Side-chain replacements in a minibinder against a DoxX family protein

The target is a DoxX family protein, or possibly one domain of it, from an Actinomycetes bacterium: MLSPRRAIGPFMAGMGVLHLAVPKVFAPAMPSYLPAHRELILLSGAVELVAGTATMHPRTRRAGRLLAAATIVAVFPANVEMAMHPERFPKLPGGRRTLIARLPLQVPMFFLALRAGGRD

The starting binder has 89 residues in three helices: QHETFVEATAELLESIQSGDEDAHIPSEIRLVAKAIELTERIKERVEEGLKSASEKEREALEFALIFFDILIRIFKIFYNILEKELENN

The site on the target is largely helical and nonpolar, including Leu20, Leu42, Leu43, Leu49, Val50, Leu67 and Ala74. It also takes in a loop from Ser32 to Ala36 and a polar patch around Thr53, His57, Arg59 and Thr60. All structures here are computed, and so is every verdict on whether binding rises, falls or holds; nothing is measured. Each trial makes replacements in the binder and is compared with the current lead, the best design so far.

Trial 1. Problem: How does the starting design respond to V32F in helix 2 with E85W in helix 3? Solution: It is predicted to bind far worse. Binder Val32 originally rests against target Val50, while binder Glu85 forms a salt bridge and a backbone hydrogen bond with target Arg59. The variant cannot be placed reliably. Tryptophan gives up the charge pairing and phenylalanine may crowd Val50, but the effects cannot be separated.

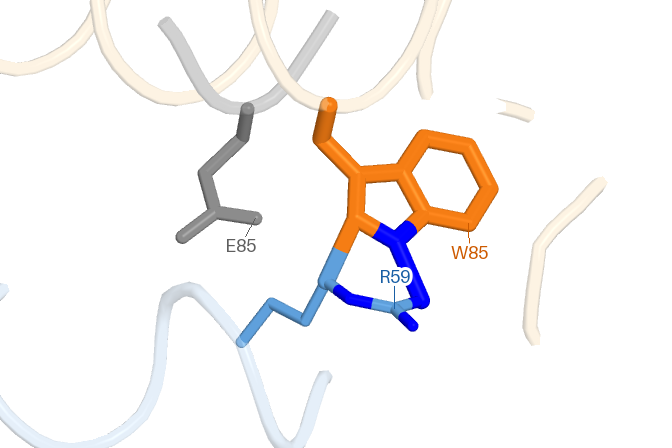
E85W beside target Arg59, with the old side chain gray, the new one orange and target residues blue, as in all the close-ups. Dashes in these pictures mark polar contacts in a single prediction; only those that persist from model to model count as bonds in the text.

Trial 2. Problem: What follows from combining E28W, F78H and E85D? Solution: The set is predicted to be severely damaging. In the lead, binder Glu28 hydrogen-bonds to target Thr53 and the backbone of Ala54, and binder Phe78 lies against target Val50, Ala63 and Leu67. No dependable complex emerges. Tryptophan's bulk, histidine's polarity or aspartate's shorter reach toward target Arg59 could each contribute.

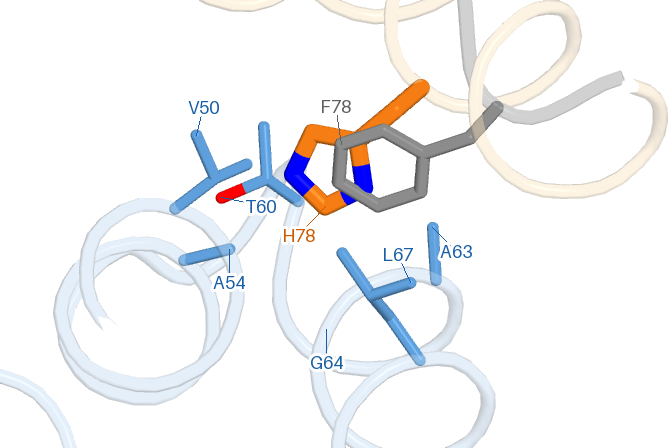
F78H among target Val50, Ala54, Thr60, Ala63, Gly64 and Leu67.

Trial 3. Problem: How do L38A, I74T and F78L fare together? Solution: Predicted binding is much worse. Beforehand, binder Leu38 meets target Glu39, Leu42 and Leu43, binder Ile74 grazes target Leu67, and binder Phe78 covers the neighboring nonpolar patch. Afterward the binding mode is uncertain. All three side chains shrink, so their combined loss of hydrophobic surface is a plausible cause.

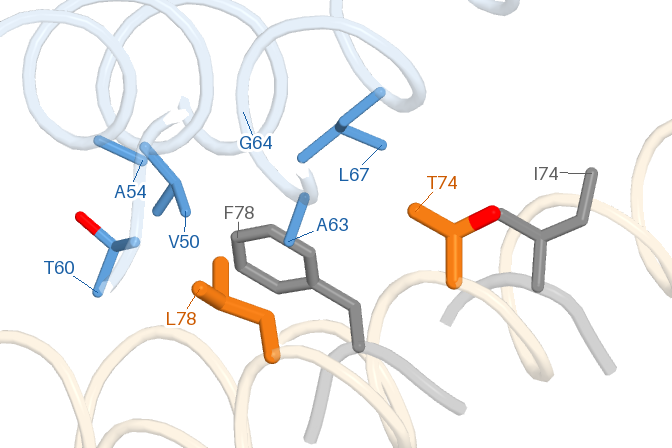
F78L and I74T with target Val50, Ala54, Thr60, Ala63, Gly64 and Leu67.

Trial 4. Problem: What is the effect of F5L in helix 1? Solution: The variant is predicted to bind better and becomes the current lead. Binder Phe5 touches target Leu20, Leu42 and Ala46; leucine keeps the leucines and lets go of Ala46. Binder His2 gains contact with target Leu42, while binder Thr9 loses target Leu20. A flexible aliphatic side chain may fit here more easily than a ring, though the contacts alone do not explain the gain.

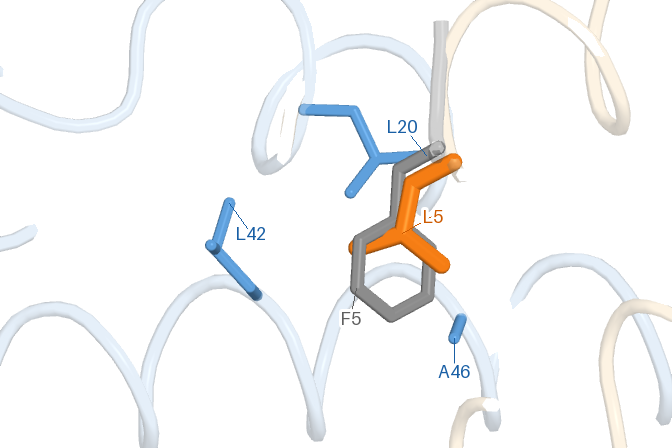
F5L next to target Leu20, Leu42 and Ala46.

Trial 5. Problem: What happens with the arginine replacements H24R and I74R? Solution: This pair is predicted to bind worse. Binder His24 contacts target His57 and hydrogen-bonds to Thr60, whereas Arg24 keeps only His57. Binder Arg74 meets target Ala70, putting a charge on a nonpolar surface. Elsewhere, binder Asp22 stops packing against target Arg59. New contacts, including a hydrogen bond from binder Glu21 to target His57, apparently fail to compensate.

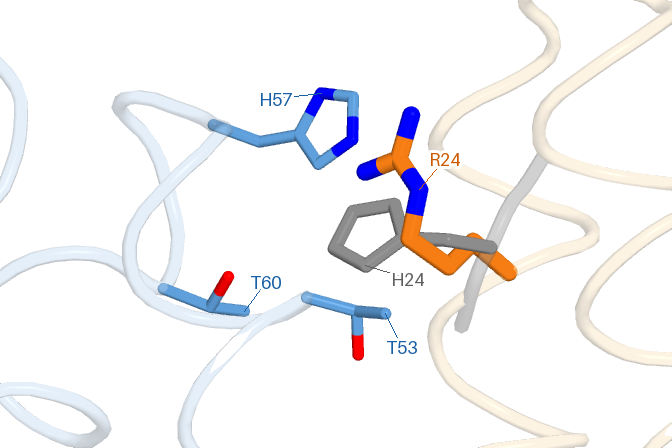
H24R near target Thr53, His57 and Thr60.

Trial 6. Problem: How does I42F, in helix 2, affect the design? Solution: On its own, it is predicted to be highly damaging. Binder Ile42 nestles against target Ala36, Glu39 and Leu40, but the phenylalanine variant finds no convincing position on the target. Both residues are hydrophobic, which suggests that the ring's size or shape is at fault.

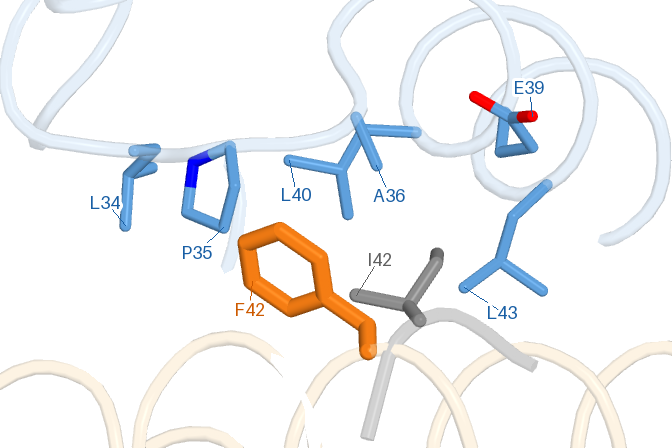
I42F among target Leu34, Pro35, Ala36, Glu39, Leu40 and Leu43.

Trial 7. Problem: What comes of pairing E28D with I42N? Solution: The design is predicted to bind far worse, and its placement becomes doubtful. Aspartate retains the charge of binder Glu28 but may be too short for its hydrogen bonds to target Thr53 and Ala54. Asparagine puts a polar amide where binder Ile42 meets target Ala36 and Leu40. Either could be responsible.

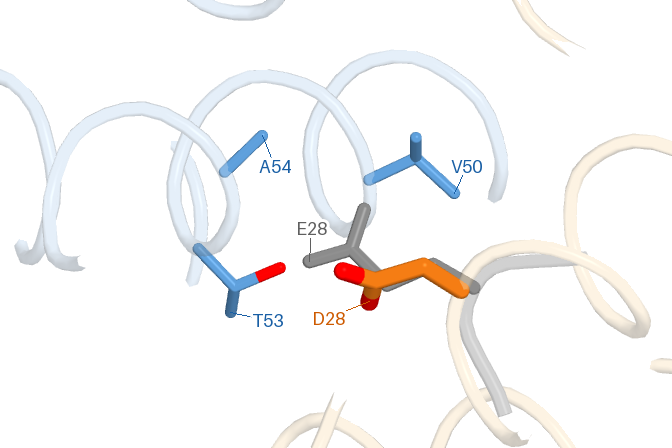
E28D, laid onto the earlier design's pose, with target Val50, Thr53 and Ala54.

Trial 8. Problem: How does the lead respond to H24N and A35R, both in helix 2? Solution: Predicted binding worsens sharply, leaving no trustworthy arrangement of the chains. Asparagine may not reproduce the fit of binder His24 against target His57 and Thr60. Binder Ala35 only brushes target Leu43 and Val47, where a long, charged arginine could be hard to house. Neither explanation is tested separately.

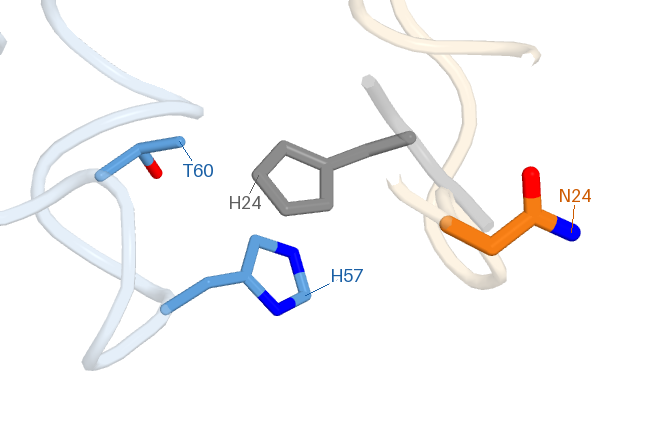
H24N, laid onto the earlier design's pose, with target His57 and Thr60.

Trial 9. Problem: What does L71M do in helix 3? Solution: It is predicted to be advantageous and joins F5L in the current lead. Binder Leu71 has no lasting contact with the target, but methionine reaches target Ala74. Binder Leu82 also picks up target Thr60, while binder His2 loses target Leu42. The longer, unbranched side chain probably bridges a gap that leucine leaves open.

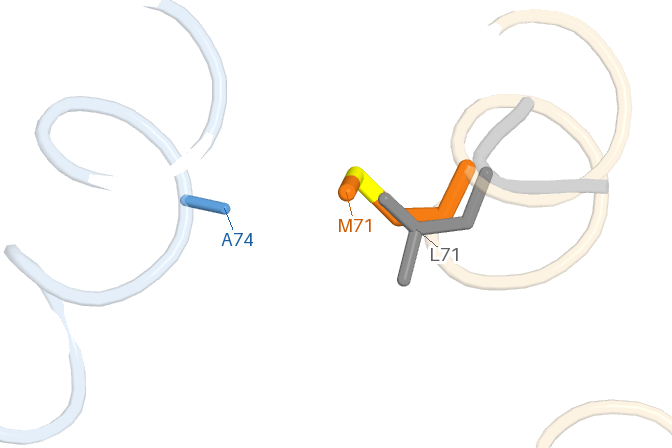
L71M beside target Ala74.

Trial 10. Problem: What is the result of L31F together with E85P? Solution: The variant is predicted to bind much worse. Binder Leu31 sits against target Leu49 and Val50, and binder Glu85 pairs with target Arg59; with both replaced, the complex is poorly defined. Proline removes the charge and tends to disrupt helices, so the phenylalanine cannot be judged from this trial.

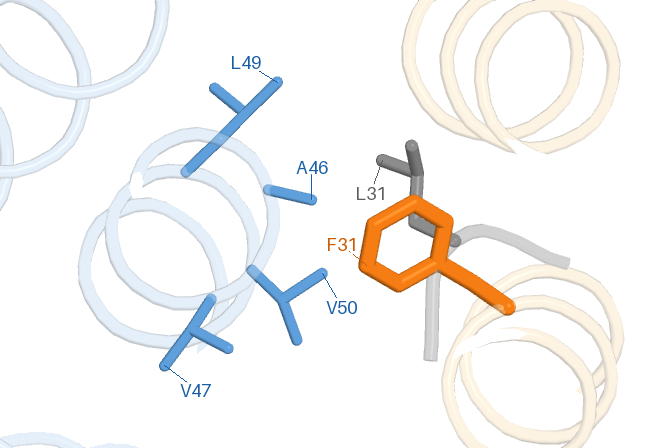
L31F near target Ala46, Val47, Leu49 and Val50.

Trial 11. Problem: How does the design fare with L12F in helix 1 and E21A in the following loop? Solution: Heavy damage to binding is predicted, with no reliable docking. In the lead, binder Leu12 leans on target Leu49 and Thr53, while binder Glu21 merely skims target His57 and Pro58. Crowding by the ring is a reasonable suspicion, although the alanine may also matter.

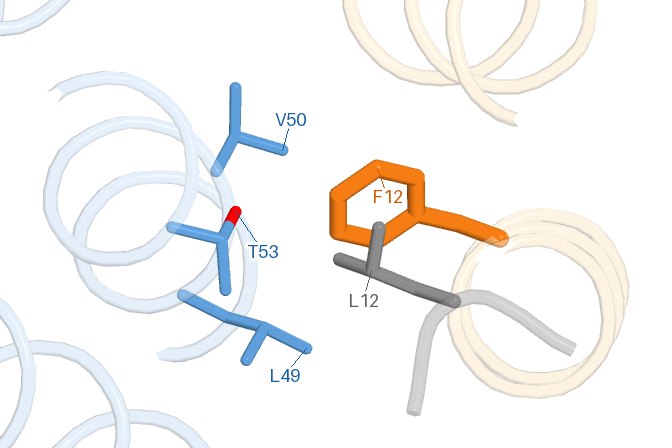
L12F against target Leu49, Val50 and Thr53.

Trial 12. Problem: What follows from T9W in helix 1? Solution: This single replacement is predicted to make binding far worse. Binder Thr9 touches target Leu49, and with tryptophan the binder has no well-supported position. A large hydrophobic ring suits leucine chemically, but there is probably too little room for one between these helices.

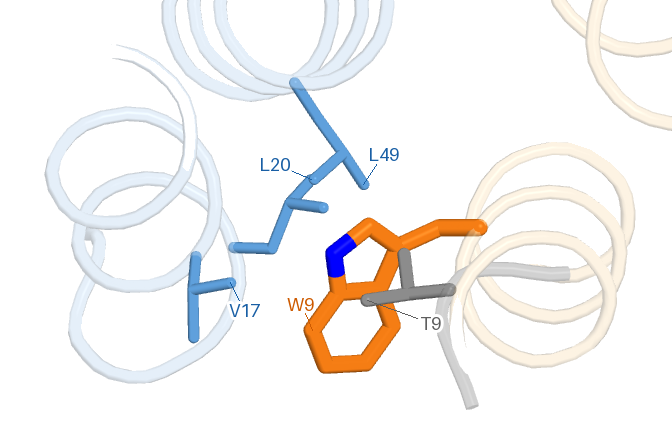
T9W with target Val17, Leu20 and Leu49.

Trial 13. Problem: What is the effect of E57H in helix 3? Solution: It is predicted to be tolerated, with binding about the same, so the lead stays. Binder Glu57 makes no persistent target contact, whereas histidine lies against target Tyr33. Binder His2 and Thr9 regain target Leu42 and Leu20, respectively, and binder Phe68 loses target Leu34. An added contact need not improve a design.

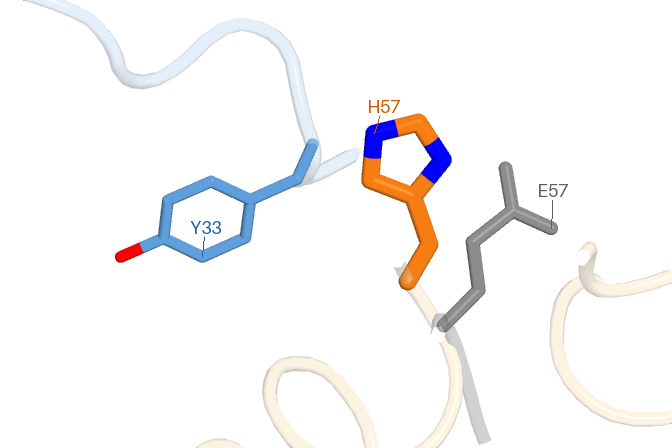
E57H beside target Tyr33.

Trial 14. Problem: How do G49R in helix 2 and E87A in helix 3 perform together? Solution: The pair is predicted to bind better, and both enter the current lead. Binder Gly49 has no steady hold on the target, but arginine extends to target Pro35. Binder position 87 stays clear of the interface before and after. The new contact may help, as may the greater helix preference of both new residues; their shares are unknown.

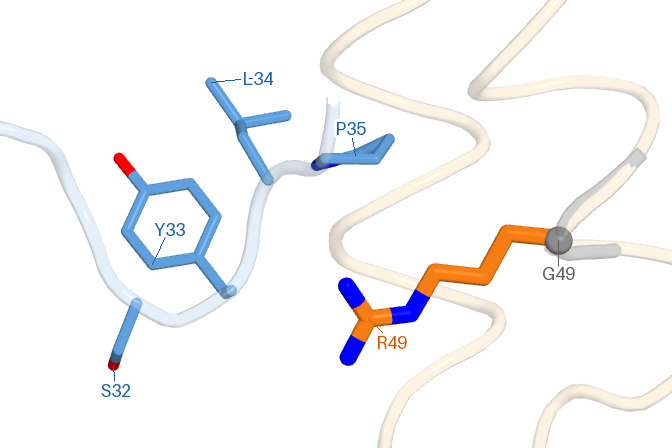
G49R by target Ser32, Tyr33, Leu34 and Pro35.

Trial 15. Problem: What does V46T do in helix 2? Solution: Predicted binding is essentially unchanged, and the replacement is not kept. Threonine touches target Pro35 just as binder Val46 does, and binder Arg49 adds a hydrogen bond to the backbone of target Tyr33. The similar branched shapes probably explain why the hydroxyl is tolerated.

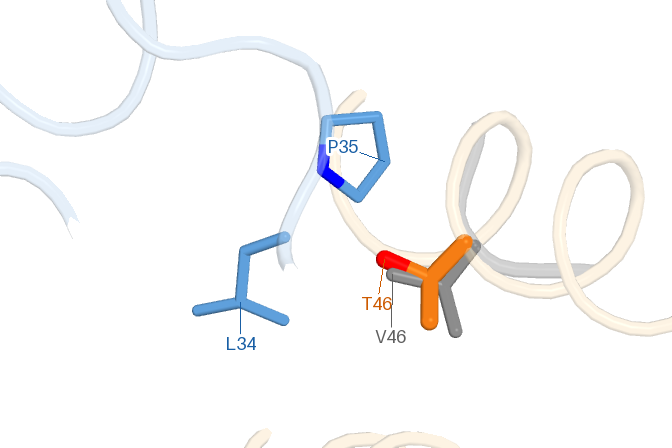
V46T next to target Leu34 and Pro35.

Trial 16. Problem: What happens when E28I, E85Q and N89W are combined? Solution: They are predicted to be strongly damaging, and no credible complex results. Isoleucine lacks the side-chain hydrogen bonding of binder Glu28, glutamine cannot form the salt bridge of binder Glu85, and tryptophan displaces binder Asn89, which hydrogen-bonds to target Arg59. The polar network probably suffers, though no replacement can be singled out.

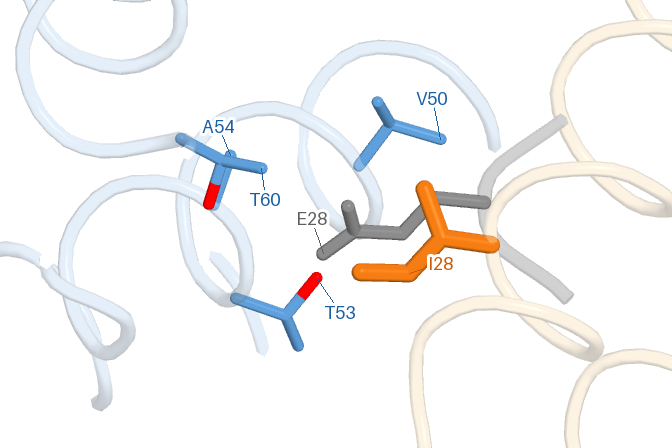
E28I among target Val50, Thr53, Ala54 and Thr60.

Trial 17. Problem: How does the lead respond to V6Q, L38V and F75M? Solution: It is predicted to bind better, and all three are kept. Binder Gln6 grazes target Arg38 and Leu42, where Val6 had no regular contact. Binder Val38 retains target Leu43 but releases Glu39 and Leu42. Binder Phe75 presses on target Leu43, Val47 and Leu67, while Met75 only brushes the latter two. Helix 1 changes partners: binder Leu5 trades target Leu20 for Leu43, Thr9 and Leu13 gain target Leu20 and Leu49, respectively, and His2 loses its hydrogen bonds. Reduced bulk may let the helices settle differently, but the contacts offer no clear explanation.

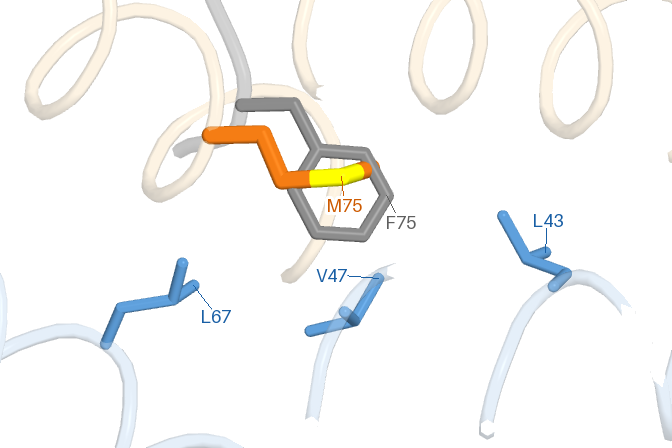
F75M near target Leu43, Val47 and Leu67.

The best design overall carries F5L, V6Q, L38V, G49R, L71M, F75M and E87A. It is predicted to bind far better than the start, through a confidently modelled interface.

Final sequence: QHETLQEATAELLESIQSGDEDAHIPSEIRLVAKAIEVTERIKERVEERLKSASEKEREALEFALIFFDIMIRIMKIFYNILEKELANN

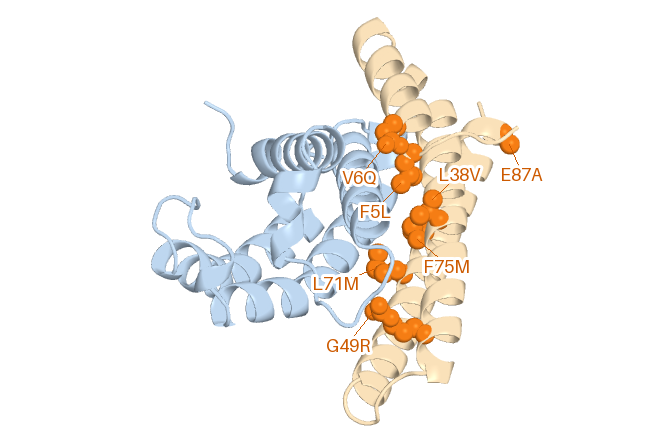
The whole final complex, with the target pale blue, the binder pale orange and side chains that differ from the start as orange spheres.

Against this target, the predictions favor moderately sized side chains along the nonpolar helices. These include binder Leu5 on target Leu42 and Leu43, Thr9, Leu12 and Leu31 around target Leu49 and Val50, Val38 on target Leu43, and Ile42 on target Leu40. In helix 3, they favor Met71 reaching target Ala70 and Ala74, with Ile74 and Phe78 retained over target Leu67.

At the polar patch, the favored design keeps binder His24 by target His57 and Thr60, Glu28 hydrogen-bonded to the backbone of target Ala54, and Asp22, Glu85 and Asn89 around target Arg59. At the loop, binder position 46 accepts valine or threonine, and Arg49 hydrogen-bonds to the backbone of target Ser32 and Tyr33.

The clearest things to avoid are tryptophan at binder position 9 and phenylalanine at 42, each predicted to be very damaging alone. The predictions also discourage changing binder His24, Glu28, Phe78 or Glu85, adding rings at 12, 31 or 32, and placing arginine at 35 or 74, although that evidence comes only from combined replacements.